Editing a minibinder against a 2'-5' RNA ligase

The target was a 2'-5' RNA ligase from Hyphomicrobiales, or possibly one domain of it: MALAINIRADHASAGEIERLWDQVAAFEVEPSMRTLGYRPHFTFAIYDPPAIDEKTAWDAMQAAVVDEPQLRIEFKRIRWFEGSPLVLWVEPTCNEALTRIHSSISAAIDPAHCRPHYRPGTWTPHCTLGTRIADECRGDALAFARSFERRIEVLFDVVDCVAFPPVRIISERKLPS

The starting design was a 63-residue minibinder: KMTAQELFEYLLRNSPFGFNTSAFKKELRRRYYEQNGEEHSEEEYDEEVEEVMEENFDELLPI

All structures and binding outcomes here were predicted by computation, not measured.

The binder's tail lay along the target, with Pro62 against target Val87 and Thr131, and Ile63 against target Leu36 and Phe164. Its first helix met target Arg115 and Arg119, its second hydrogen-bonded to target Ser84, and its third reached target Pro85, Arg115, Arg132 and Pro165. From a loop, binder Phe19 rested among the target's aromatic side chains.

1. With Glu59Leu, the binder's predicted hold on the target tightened. The glutamate, in the third helix, had formed a salt bridge with target Arg115 but sat near the like charge of target Asp48. Leucine kept a backbone hydrogen bond to Arg115 and leaned on target Pro165, although binder Leu61 lost touch with target Arg132. Less repulsion and added nonpolar contact probably outweighed the salt bridge. The edit was kept.

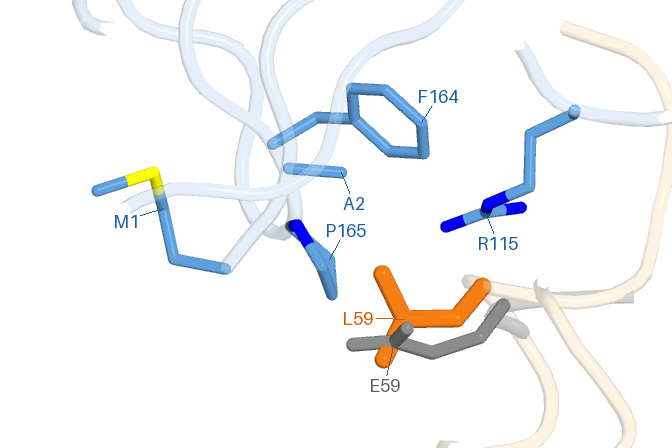
Glu59Leu, with the old side chain gray, the new one orange, and target residues including Arg115 and Pro165 blue. Throughout, dashed lines are the polar contacts of just the one model drawn; the text goes by what most predictions agree on, which may be fewer bonds.

2. What Ser15Val and Phe19Gly did together was boost predicted binding. Loop position 15 only grazed target Pro116 with either residue. Glycine gave up the phenylalanine's packing against target Phe81, His117, Tyr118 and His126, while binder Pro16 settled onto target Pro116 and binder Asn20 shifted from target Gly83 to Glu82. A more flexible loop may have seated better, but neither edit was tested alone. Both were carried forward.

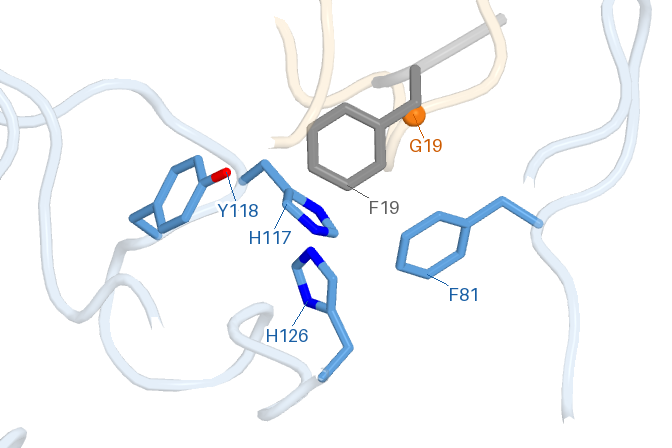
Phe19Gly beside target Phe81, His117, Tyr118 and His126.

3. With Pro16Asn, the modelled complex seemed much more tightly bound. Proline had rested on target Pro116; asparagine kept that contact, reached target His117 and hydrogen-bonded to target Thr122. An amide can both donate and accept hydrogen bonds, which plausibly suited the threonine hydroxyl, and removing proline may also have freed the loop. This edit stayed.

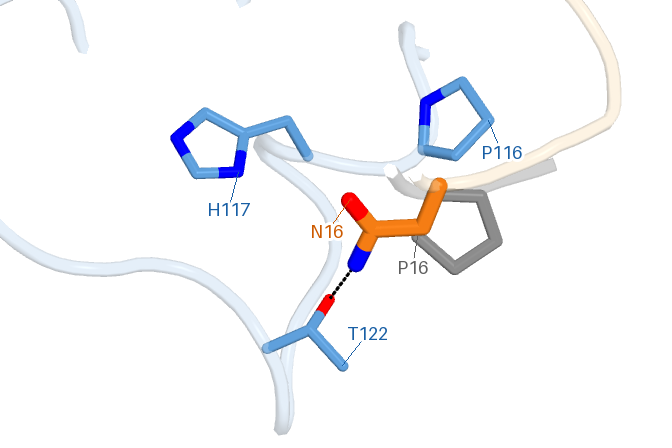
Pro16Asn with target Pro116, His117 and Thr122.

4. Leu12Gln, Asn16Tyr and Pro62Val were predicted, relative to the best design so far, to be strongly detrimental. Binder Gln12 added a hydrogen bond to target Arg115, but Tyr16 lacked the one to target Thr122. In the tail, Val62 still met target Phe81 but traded target Val87 and a backbone bond to Thr128 for His117 and His126. The lost bonds may have mattered, though blame could not be divided. The mutant was discarded.

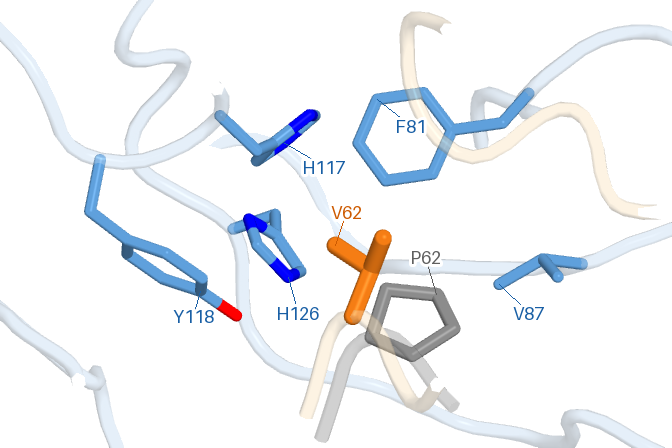
Pro62Val among target Phe81, Val87, His117 and His126.

5. With Glu50Asp, the binder's computed hold was essentially unchanged. Neither acid at this third-helix position made lasting contact with the target, so shortening the side chain presumably disturbed little. Glu50 remained.

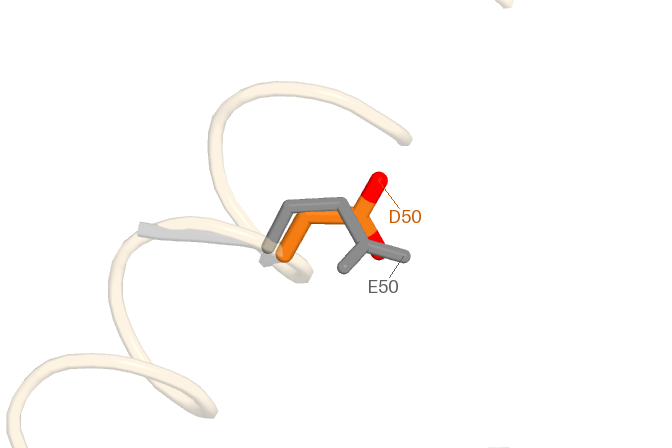
Glu50Asp, with no target residue near enough to draw.

6. What Arg13Glu did, basically, was sharply reduce predicted binding. The arginine, in the first helix, had formed a salt bridge with target Asp48 and a backbone hydrogen bond to target Arg119. The mutant could not be placed reliably, so its contacts were unknown, but repulsion between glutamate and Asp48 was a reasonable inference. Arg13 was retained.

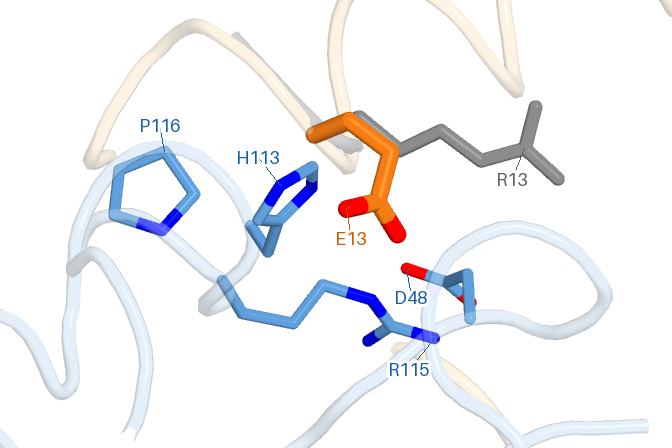
Arg13Glu laid onto the earlier design's pose, near target Asp48, His113, Arg115 and Pro116.

7. With Leu12Asp, Phe57Gly and Ile63Trp, the complex was predicted to be far more loosely bound. Binder Leu12 had lain against target Arg115, Phe57 against target Pro85 and Arg132, and Ile63 against target Leu36 and Phe164. No dependable arrangement emerged afterward. Glycine may have weakened the third helix, aspartate may have spoiled packing, or tryptophan may have been too bulky. None was kept.

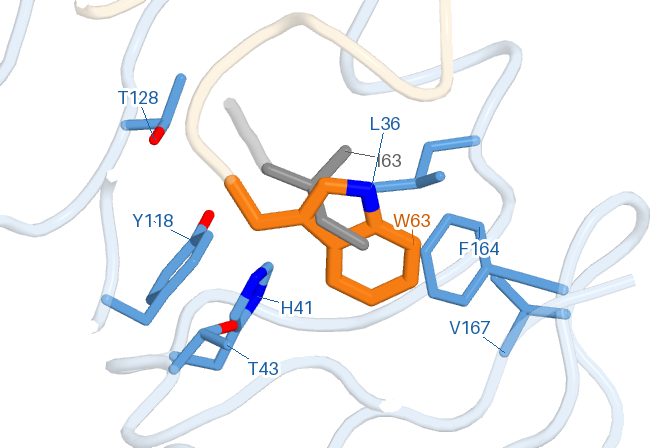
Ile63Trp with target Leu36, His41, Thr128 and Phe164.

8. Gln35Glu was predicted to be neutral for binding. This second-helix position had no persistent target partner before or after, which probably left the new charge little to act on. The edit was not adopted.

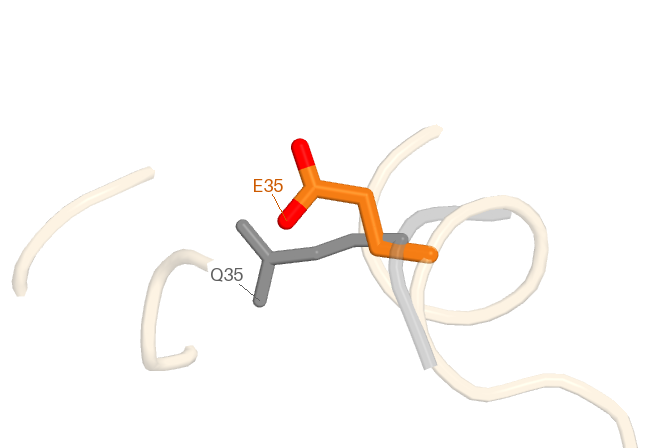
Gln35Glu, with no target residue within drawing distance.

9. With Ser restored by Val15Ser, alongside Asn16Asp and Lys26Glu, the modelled hold loosened. Binder position 15 still only brushed target Pro116, and position 26, in the second helix, stayed unengaged. Binder Asp16 touched target Pro116 and Thr122 but lost the hydrogen bond and the His117 contact. A carboxylate cannot donate a hydrogen bond as an amide does, making that edit a plausible but unproven cause. All three were dropped.

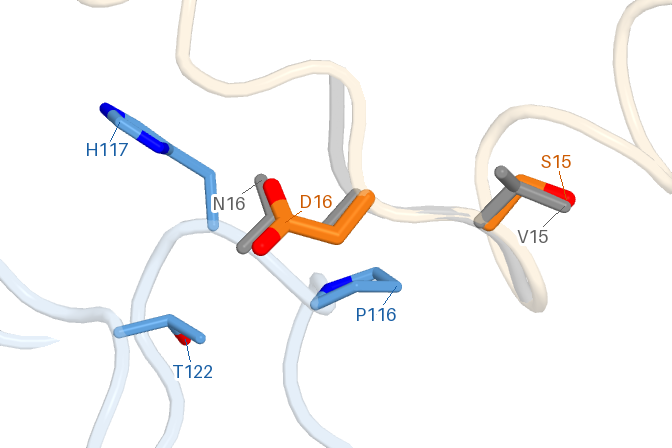
Asn16Asp and Val15Ser near target Pro116, His117 and Thr122.

10. What Thr21Ala, Phe57Ile and Ile63Phe did was improve predicted binding. Binder Ala21 gave up a hydrogen bond to the backbone of target Ser84, and Ile57 left target Pro85 and only skimmed Arg132. Phe63, however, kept target Leu36 and Phe164 while adding Ala4, Tyr38, His41, Val162 and Val167, and its backbone gained a bond to target Tyr118. Binder Leu61 also picked up target Pro85 and Arg132. Better filling of a largely hydrophobic pocket by Phe63 seemed the likeliest explanation, though no mutant isolated it. All three were carried forward.

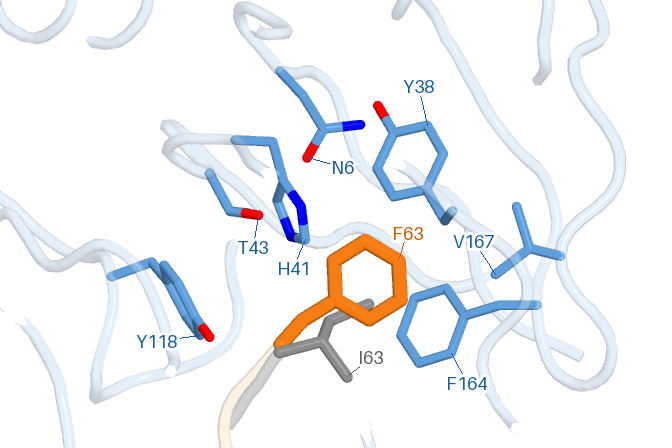
Ile63Phe among target Tyr38, His41, Tyr118, Phe164 and Val167.

11. With Leu12Phe and Pro62Leu, the computed complex seemed much more loosely bound. Binder Leu12 had rested on target Arg115, and Pro62 on target Phe81 and Val87. The larger replacements may have crowded these sites, but without a trustworthy pose the cause stayed open. Both were rejected.

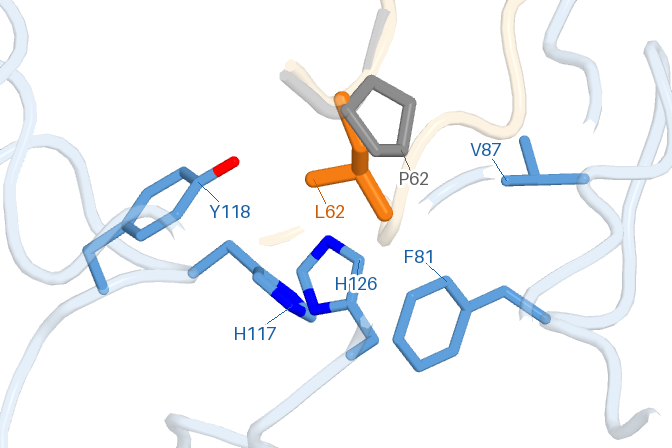
Pro62Leu with target Phe81, Val87, His117 and His126.

12. Leu61Met was expected to be neutral relative to the best design so far. In the tail, methionine kept target Pro85 and Thr131 and let go of Arg132. A flexible hydrophobic chain of similar size apparently served about as well. Leu61 stayed.

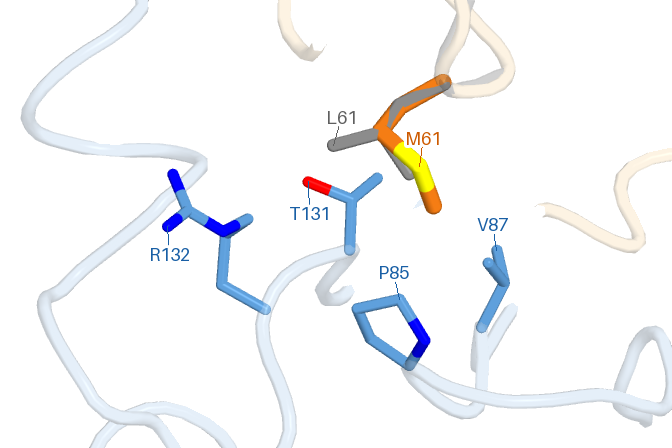
Leu61Met beside target Pro85, Val87, Thr131 and Arg132.

13. With Leu61Phe, the predicted hold loosened. The ring kept target Pro85 and Thr131, lost Arg132 and reached Val87, which binder Pro62 no longer touched. Since methionine had lost Arg132 harmlessly, the rigid ring's bulk was the more plausible problem. The edit was set aside.

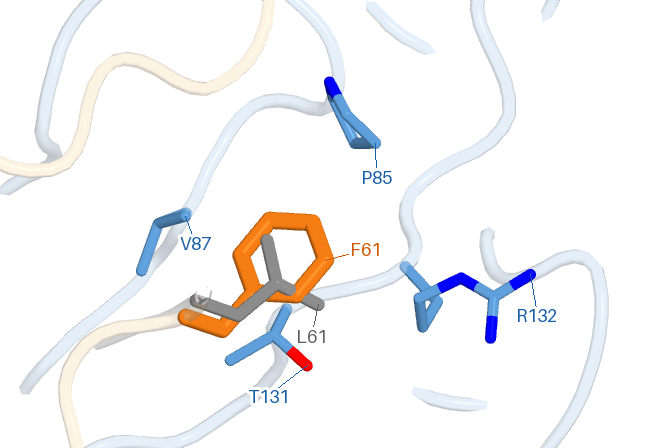
Leu61Phe beside target Pro85, Val87, Thr131 and Arg132.

14. What Asn16Met did was reduce computed binding. Methionine lay against target Pro116, His117 and Thr122 but made no hydrogen bond to the threonine. This single edit suggested that nonpolar contact was a poor substitute for a small amide in this loop. Asn16 was retained.

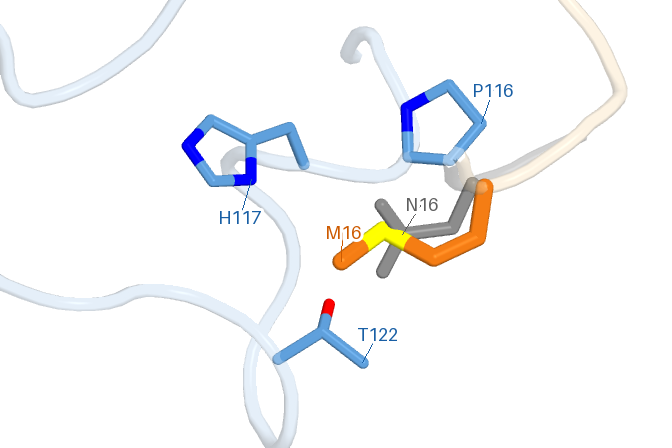
Asn16Met with target Pro116, His117 and Thr122.

15. With Asn14Glu, Ile57Phe and Pro62Ile, the modelled complex seemed more loosely bound. Binder position 14 still only grazed target Pro116, Phe57 pressed on target Arg132, and Ile62 swapped target Val87 for His117 and His126, as valine had. New bonds formed to target Ser84, but binder Arg13 lost its salt bridge and Asn16 its hydrogen bond. The contacts singled out no culprit, and the mutant was dropped.

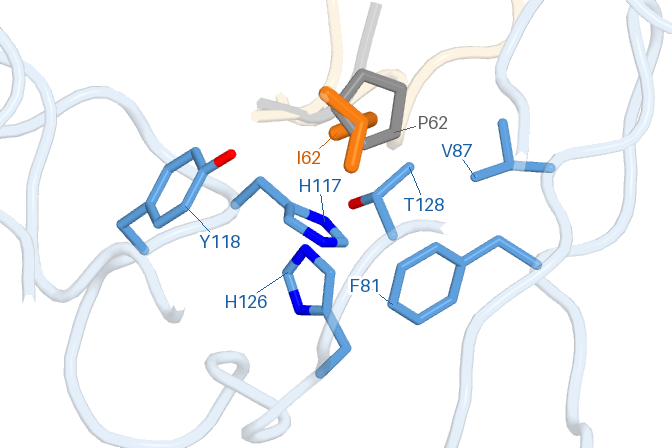
Pro62Ile among target Phe81, Val87, His117 and His126.

16. Pro62Ser was predicted to be neutral for binding. Serine left target Phe81 and Val87 for Phe164, while binder Phe63 gained target Asn6 and Thr43, and Leu12 met target Asp48. The binder's Arg13 salt bridge and Asn16 hydrogen bond disappeared here too, so neither seemed indispensable; perhaps the new packing compensated. Pro62 was kept.

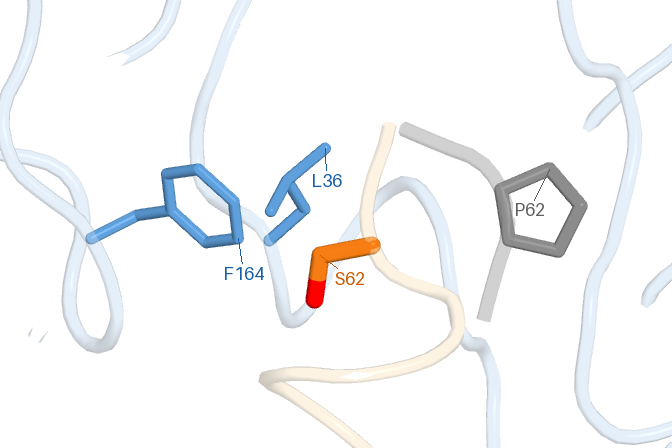
Pro62Ser near target Leu36 and Phe164, with the old binder laid onto the new pose.

The best design overall was mutant 10, predicted to bind far better than the start. It carried Ser15Val, Pro16Asn, Phe19Gly, Thr21Ala, Phe57Ile, Glu59Leu and Ile63Phe: KMTAQELFEYLLRNVNFGGNASAFKKELRRRYYEQNGEEHSEEEYDEEVEEVMEENIDLLLPF

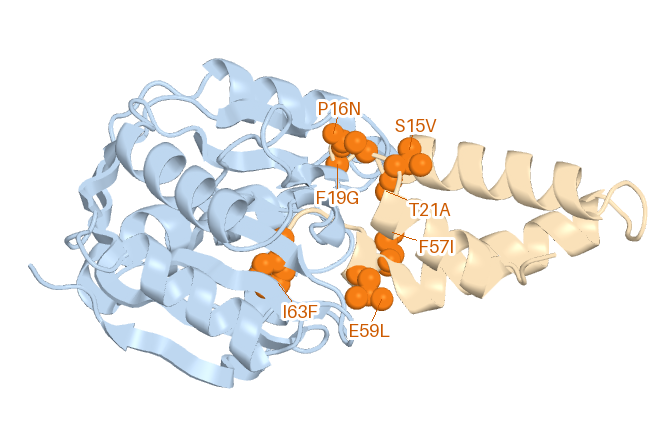
The final complex, with the target pale blue, the binder pale orange, and side chains that differ from the start as orange spheres.

The predictions favored a binder with a hydrophobic end: leucine at 59 against target Pro165, leucine or methionine at 61, and phenylalanine at 63 in the pocket around target Leu36 and Phe164, though that ring arrived with other edits. At binder position 62, proline or serine served. Elsewhere they favored asparagine at 16 beside target Thr122 and arginine at 13 near target Asp48. They disfavored glutamate at binder positions 13 and 59, phenylalanine at 61, and proline or methionine at 16. Replacing Leu12, or putting larger aliphatic residues at 62, also accompanied weaker predicted binding, but only in combinations, so those warnings were less certain.